Client: What surface does this binder cover?

Consultant: It covers strands and loops rich in aromatic and acidic side chains on a Streptomyces killer toxin-like beta/gamma crystallin domain-containing protein from Streptosporangiaceae. All structures and binding effects discussed here are predicted, not measured.

Client: The target sequence is: MKLAFPKVLTASAVALAALVTFTATPAHAIVKVGCNDTNYLWINNNQGQDDHCFAQAGSVGVAIYGVEYIGAGNNNVAITYIDDLGGPEVGMLLGRGDYWVYDRPGHDWIHKITRIRIL

The starting minibinder, 83 residues long, is: DVEKIKKEAKNVLKLAFIYHKIFAEKGDKEEADKVFDILEQKLDELIKKAKEIEDEDARKKVLKRLQGKRKFIRKMRQVVKKA

This is the structural model for those sequences.
Amino acid sequence: MKLAFPKVLTASAVALAALVTFTATPAHAIVKVGCNDTNYLWINNNQGQDDHCFAQAGSVGVAIYGVEYIGAGNNNVAITYIDDLGGPEVGMLLGRGDYWVYDRPGHDWIHKITRIRIL
Amino acid sequence: DVEKIKKEAKNVLKLAFIYHKIFAEKGDKEEADKVFDILEQKLDELIKKAKEIEDEDARKKVLKRLQGKRKFIRKMRQVVKKA
Repeated sequence: MKLAFPKVLTASAVALAALVTFTATPAHAIVKVGCNDTNYLWINNNQGQDDHCFAQAGSVGVAIYGVEYIGAGNNNVAITYIDDLGGPEVGMLLGRGDYWVYDRPGHDWIHKITRIRIL
Repeated sequence: DVEKIKKEAKNVLKLAFIYHKIFAEKGDKEEADKVFDILEQKLDELIKKAKEIEDEDARKKVLKRLQGKRKFIRKMRQVVKKA
């Protein structure tokens, strides 16, 4: 999958005119927002103590550990995660209004979310 | 016991997500209010049961997670009201 980010936006001074304009050119960038609206992508982690909320289309690498539930809110999202420490990256798709709540016996959370994408 | 309380809280949260979606799409605010009353009442019952857990460490952890879920569900309720 080409989840290419303009990562080189930080790396290449030589393509400066184009790189400078790319910060204004991408129509959207996924942004982390305050968790005050359940219409945002909502990720709860750290034994229920922390919340991370995101809005706008785009993709970003993250390191969110111990995830107990995810609400897609008003978004279609793709989540890349590692279920157990040492395991492989896997994906889940959540449509608008969909959710994921961890309910595997003896296990209360996803080890780590590594990437999120709002479509 | 602790595992039963945790399972019931997860079920309340799942139902809250399901009804949040339904009411966001079909906007019956009076019916939404009744459903969320029932869900919050169940969660308050679980909080009361959790306060009686003998193991202090387990009690504190379970209560913190239940209170977090109650706070989240109340935010869902606010969003449905505005819709």

Consultant: Its first and third helices face the target. Each variant mutates the reference, meaning the best binder so far, and is compared with it.

Client: What about p.Leu13Phe with p.Lys21Phe, in helix 1? Leu13 touches target Tyr69 and Val101; Lys21 touches target Gly97 and pairs with Asp98.

Consultant: The calculation strongly disfavors them. The binder shifts, Phe13 keeps only target Tyr69, and Phe21 trades its salt bridge for aromatic contacts, which apparently cannot compensate.

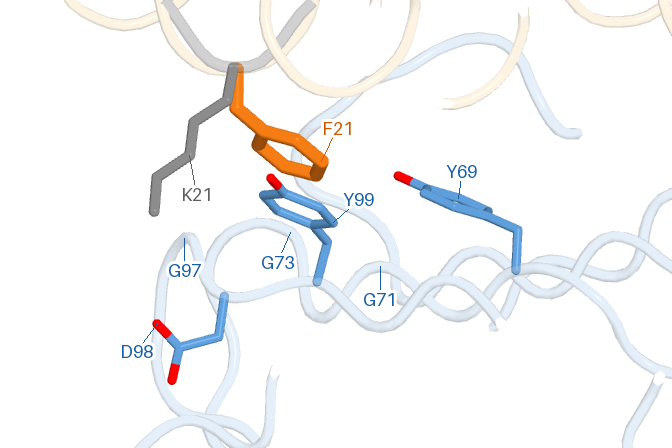
The p.Lys21Phe site near target Tyr69, Asp98 and Tyr99, old binder overlaid on the new pose, with the old side chain gray, the new orange and target residues blue. Here and below, any dashes link polar atoms that lie close in one sampled model; only those that persist from model to model count as bonds in the text.

Client: And p.Lys10Phe with p.Lys21Pro? In helix 1, Lys10 touches target Val101, bonds to Tyr102's backbone and pairs with Asp108.

Consultant: These are predicted to weaken binding. Phe10 still reaches the target in a shifted pose, but both lysines' salt bridges disappear, and proline may distort the helix.

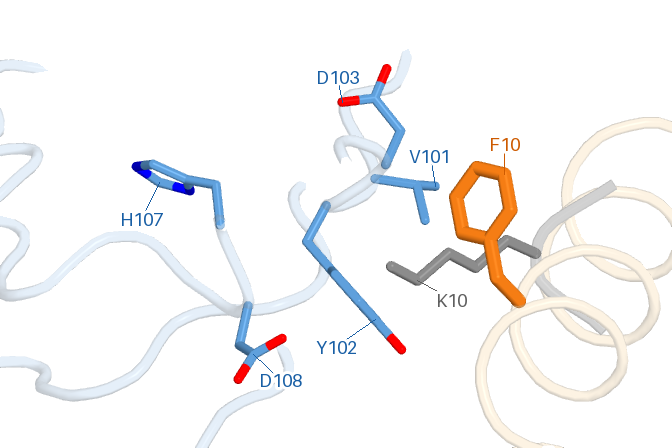
The p.Lys10Phe site beside target Val101, Tyr102 and Asp108.

Client: Binder Lys14 lies against target Tyr99 and Val101 and pairs with Asp103. What does p.Lys14Glu do?

Consultant: It is disfavored by the calculation. Glu14 retains only target Val101, probably because an acid cannot partner Asp103.

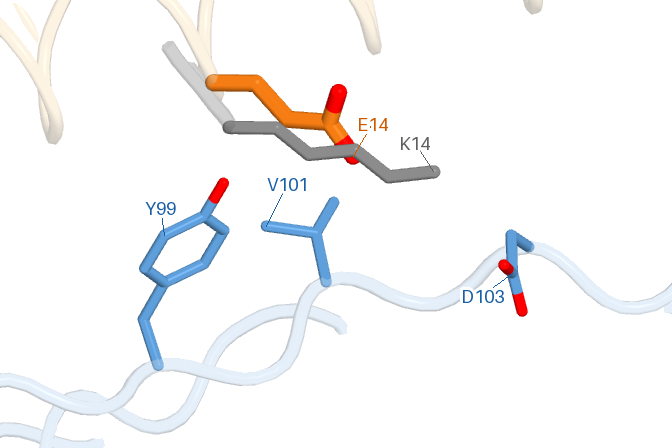
The p.Lys14Glu site with target Tyr99, Val101 and Asp103.

Client: Suppose p.Lys14Asp comes with p.Met76Leu, where helix 3 touches target Thr38?

Consultant: Binding is predicted to weaken greatly. Both new residues merely graze the target. The lost salt bridge is again a plausible cause, though the mutations' effects are not separated.

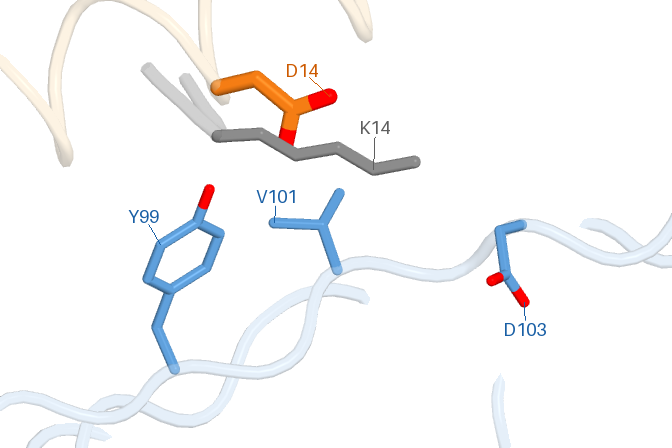
The p.Lys14Asp site with target Tyr99, Val101 and Asp103.

Client: How about p.Lys64Gln with p.Phe72His, in helix 3? Lys64 meets target Gln49, and Phe72 covers target Thr38, Trp42 and Tyr69.

Consultant: The calculation heavily disfavors the pair. No reliable binding arrangement emerges, so contacts cannot explain it. Histidine may be too polar for that aromatic patch.

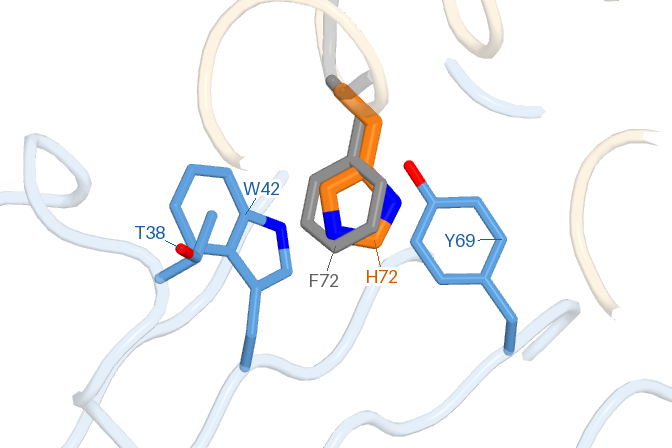
The p.Phe72His variant overlaid on the reference pose, near target Thr38, Trp42 and Tyr69.

Client: Consider p.His20Arg with p.Arg65Lys. His20 hydrogen-bonds to target Thr38, while Arg65 bridges target Glu68 and Asp108.

Consultant: They are predicted to weaken binding sharply. Arg20 bonds to target Asn39, but Lys65 holds only Glu68 of the target's acidic pair. Arginine's broader charged group probably spans them better.

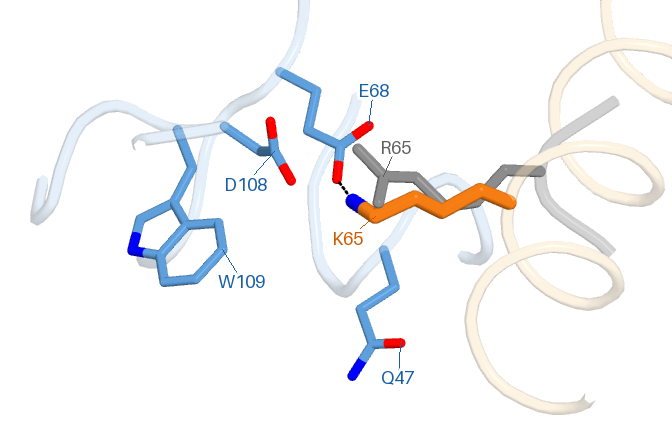
The p.Arg65Lys site near target Gln47, Glu68 and Asp108.

Client: What of p.Lys21Asn alone, beside target Gly97 and Asp98?

Consultant: The calculation disfavors it. Asn21 bonds to the backbone of target Gly97, seemingly a poor exchange for the salt bridge.

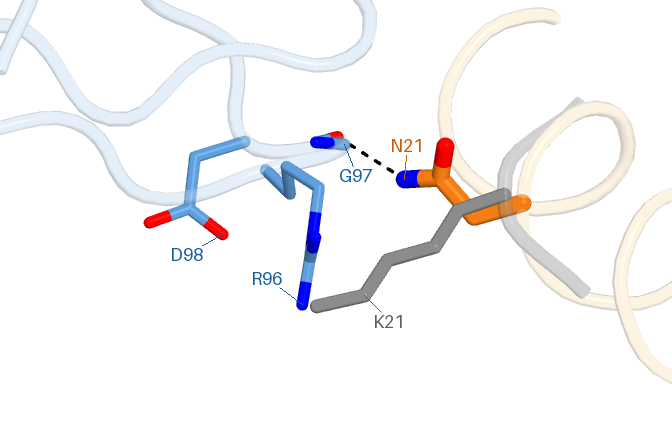
The p.Lys21Asn site beside target Gly97 and Asp98.

Client: Binder Ile18, in helix 1, rests on target Tyr99. And p.Ile18Met?

Consultant: That is predicted to weaken binding. Methionine only brushes the ring, perhaps because its flexible chain settles less readily there.

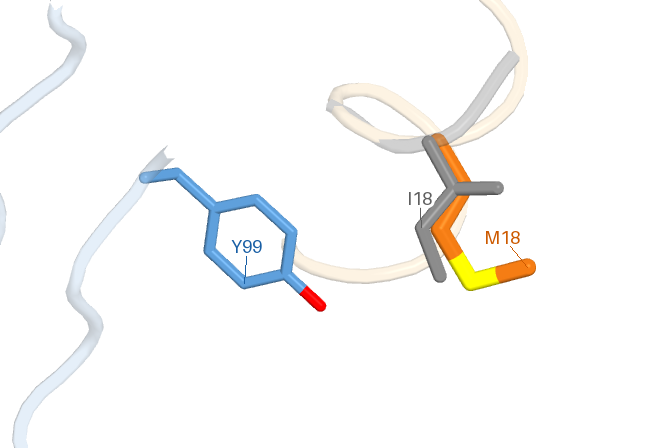
The p.Ile18Met site beside target Tyr99.

Client: Take p.Lys6Asp with p.Lys21Pro. These helix 1 lysines pair with target Asp108 and Asp98, respectively.

Consultant: This variant is strongly disfavored by the calculation. Asp6 sits near target Asp108, likely repelling it, and Pro21 makes no lasting contact.

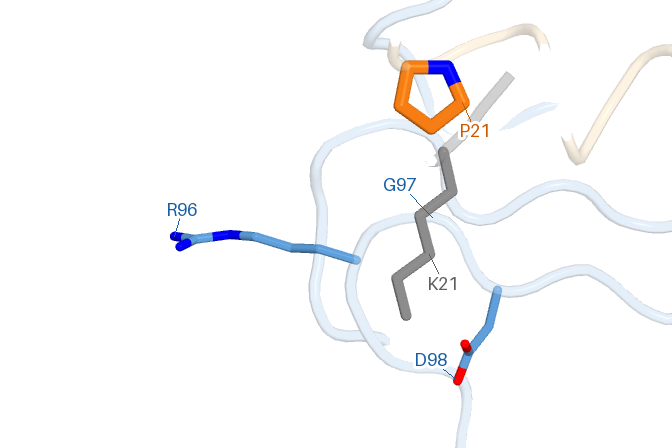
The p.Lys21Pro site near target Gly97 and Asp98.

Client: What if p.Lys14Leu and p.His20Phe replace the partners of target Asp103 and Thr38?

Consultant: Binding is predicted to weaken. The binder moves and Phe20 reaches target Trp42, but Leu14 loses touch with the target, again suggesting that the positive charge matters.

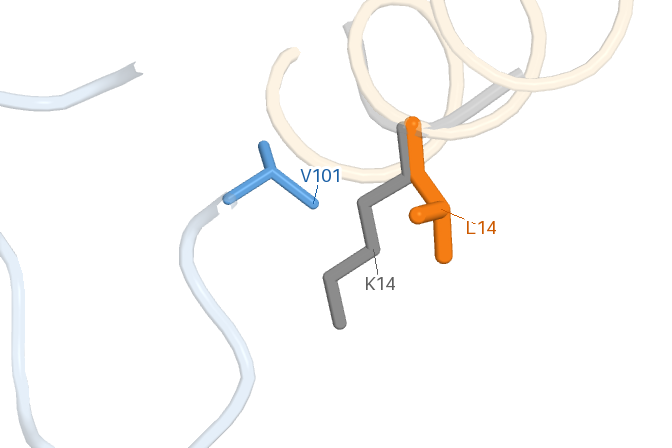
The p.Lys14Leu site near target Val101, old binder overlaid on the new pose.

Client: How about p.Leu13Ile with p.Lys64Arg? Leu13 contacts target Tyr69 and Val101, and Lys64 contacts target Gln49.

Consultant: They are predicted to strengthen binding, and both enter the reference. Ile13 keeps target Tyr69, while Arg64 hydrogen-bonds to target Gln47 and, through its backbone, Gln49. Binder Lys71 and Lys75 also gain polar contacts. This network may explain the gain, but neither mutation is isolated.

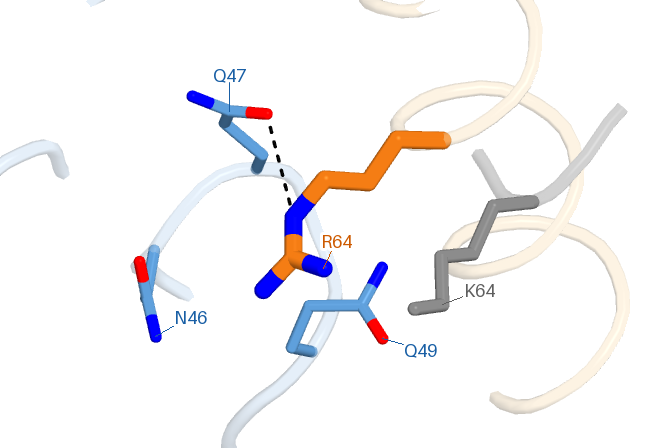
The p.Lys64Arg site with target Asn46, Gln47 and Gln49.

Client: Back where binder Ile18 meets target Tyr99, what does p.Ile18Glu do?

Consultant: Predicted binding is essentially unchanged, so Ile18 stays. Glu18 keeps the packing and adds a hydrogen bond to that tyrosine, perhaps offset by the cost of shedding water.

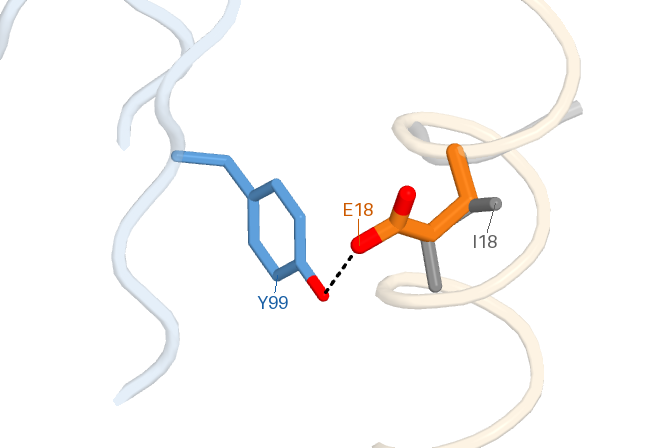
The p.Ile18Glu site beside target Tyr99.

Client: And p.Arg64Thr with p.Lys82Arg? Arg64 holds target Gln47 and Gln49; Lys82, late in helix 3, has no regular target partner.

Consultant: The calculation disfavors them. Arg82 remains unengaged. Thr64 keeps the backbone bond but loses the hydrogen bond to target Gln47, probably for lack of reach.

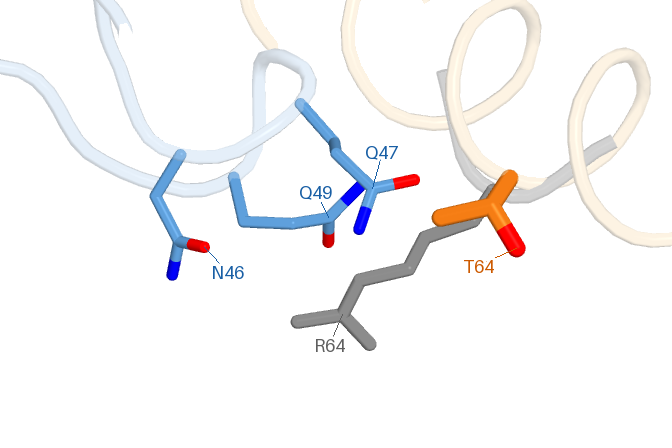
The p.Arg64Thr site with target Gln47 and Gln49.

Client: Binder Lys71 bonds to the backbone of target Gln49. What about p.Lys71Asp?

Consultant: It is predicted to weaken binding. The contact vanishes, presumably because aspartate is short and cannot donate that hydrogen bond.

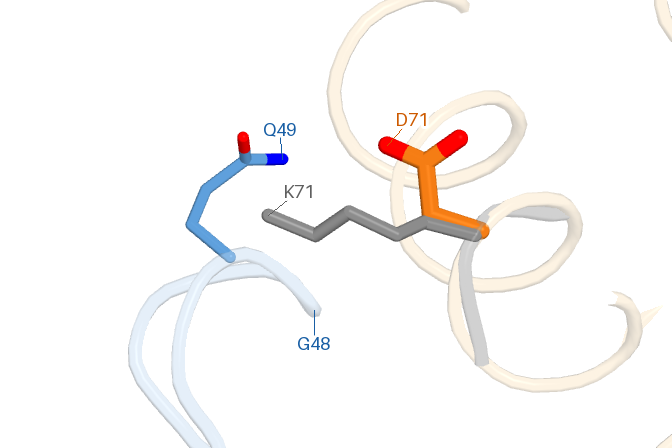
The p.Lys71Asp site near target Gly48 and Gln49.

Client: Consider p.Ile18Val with p.Arg65Lys. Ile18 touches target Tyr99; Arg65 now touches target Gln47 and Trp109 besides bridging Glu68 and Asp108.

Consultant: Binding is predicted to weaken markedly. Val18 preserves its contact, whereas Lys65 keeps only target Glu68. Both variants containing Lys65 fare badly, implicating it without isolating it.

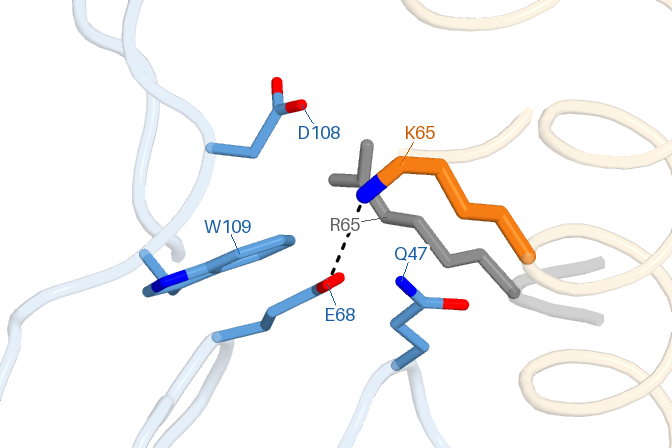
The p.Arg65Lys site with target Glu68, Asp108 and Trp109.

Client: What of p.His20Gln with p.Met76Leu? His20 now rests against target Thr38, which Met76 only skims.

Consultant: The calculation favors this variant, making it the reference. Gln20 still meets target Thr38, and Leu76 grazes target Thr38 and Trp42. These contacts do not explain the gain.

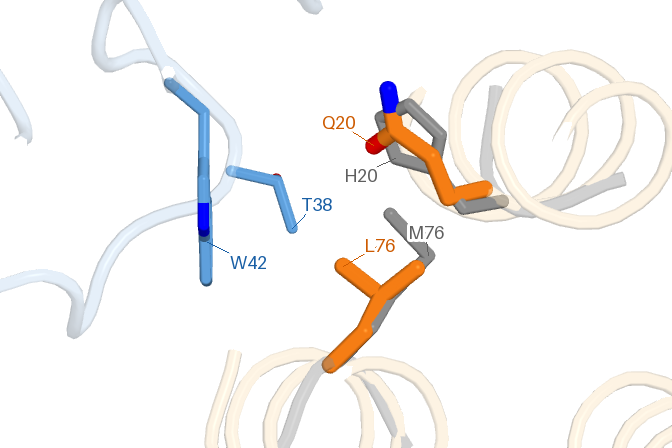
The p.His20Gln and p.Met76Leu sites near target Thr38 and Trp42.

Client: And p.Leu66Ala with p.Ile73Val, at helix 3 positions lacking persistent target contacts?

Consultant: The calculation is about neutral, and the reference stands. Neither smaller residue engages the target, which probably explains the tolerance.

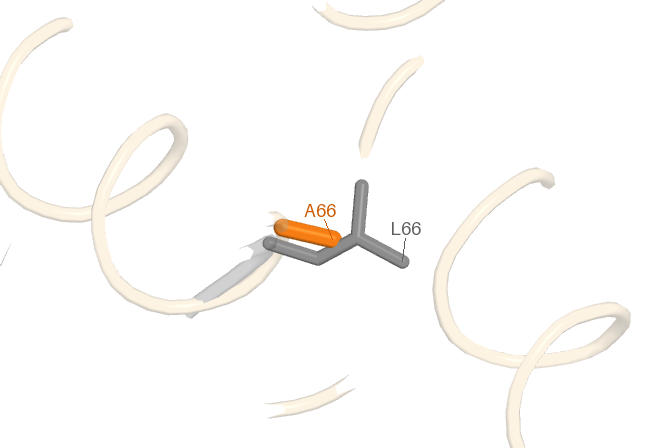
The p.Leu66Ala site, with no target residue close enough to draw.

Client: Binder Phe72 now lies on target Trp42 and Tyr69. What does p.Phe72Ile do?

Consultant: It is predicted to strengthen binding and joins the reference. Ile72 keeps both rings and adds target Asn44 and Gly48. The binder shifts, bringing its Phe17 against target Trp100 and Val101, while its Lys6 loses a salt bridge. The compact, branched side chain may let the helices seat better.

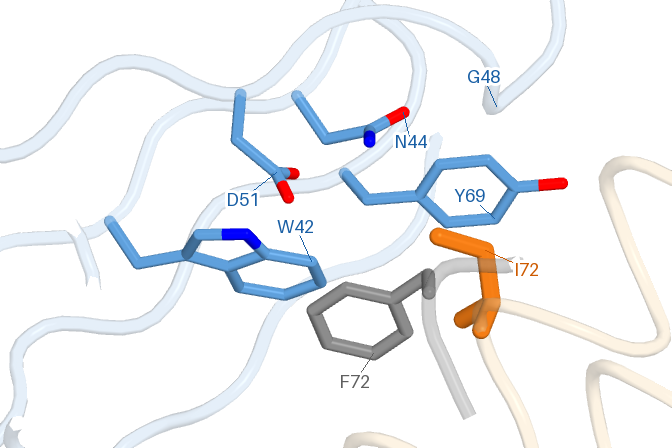
The p.Phe72Ile site among target Trp42, Asn44, Gly48 and Tyr69.

Client: How about p.Arg64Lys with p.Val79Ile? Arg64 now bonds to target Asn46 and Gln49; Val79, in helix 3, touches target Thr38 and Tyr99.

Consultant: The pair is strongly disfavored by the calculation. Lys64 touches target Gln47 but loses those hydrogen bonds, and Ile79 retains only target Thr38. Either loss could contribute.

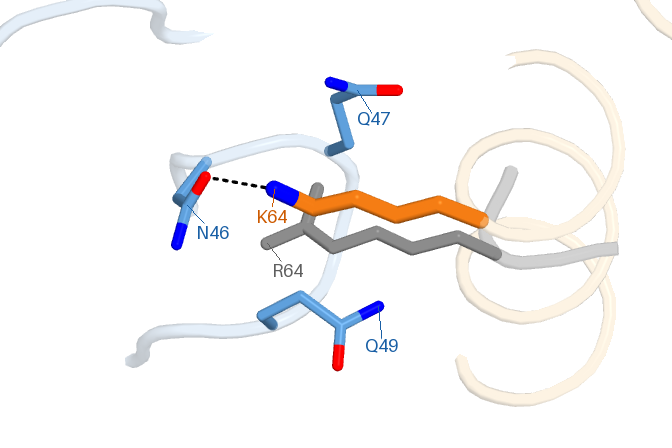
The p.Arg64Lys site with target Asn46, Gln47 and Gln49.

Client: Which design comes out best overall?

Consultant: The one carrying p.Leu13Ile, p.His20Gln, p.Lys64Arg, p.Phe72Ile and p.Met76Leu, which together are predicted to strengthen binding greatly over the start. Its sequence is: DVEKIKKEAKNVIKLAFIYQKIFAEKGDKEEADKVFDILEQKLDELIKKAKEIEDEDARKKVLRRLQGKRKIIRKLRQVVKKA

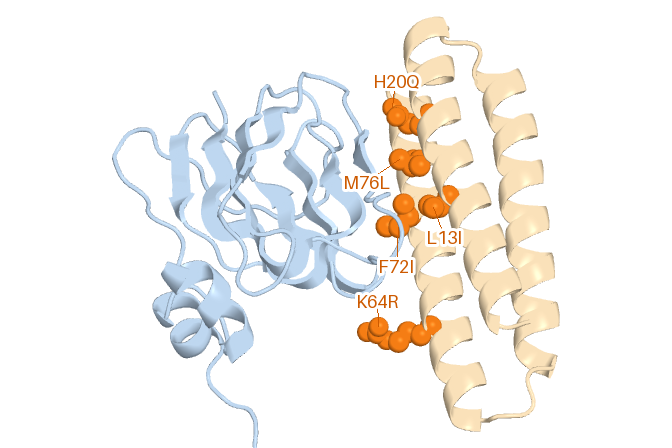
The final complex, target pale blue and binder pale orange, with side chains that differ from the start as orange spheres.

Client: So what does this target want from a binder?

Consultant: The predictions favor a hydrophobic center edged with positive charges. In the center, binder Ile72 fits target Trp42 and Tyr69, and is preferred to phenylalanine. Binder Phe17 lies across target Tyr69, Tyr99, Trp100 and Val101, while binder Gln20, Leu76 and Val79 also meet that Tyr99.

At the edge, they favor long, basic side chains. Binder Lys14, Arg65 and Lys71 pair with target Asp103, Asp108 and Asp51, respectively. Binder Lys10 bonds to the backbone of target Tyr102, and binder Arg64 to target Asn46 and Gln49.

They also favor keeping binder Lys21, and argue against acids at binder positions 14 and 71 or methionine at 18. Less certainly, since the evidence comes from paired mutations, they discourage aspartate at 6, proline in helix 1, histidine at 72, and replacing the arginine at 64 or 65.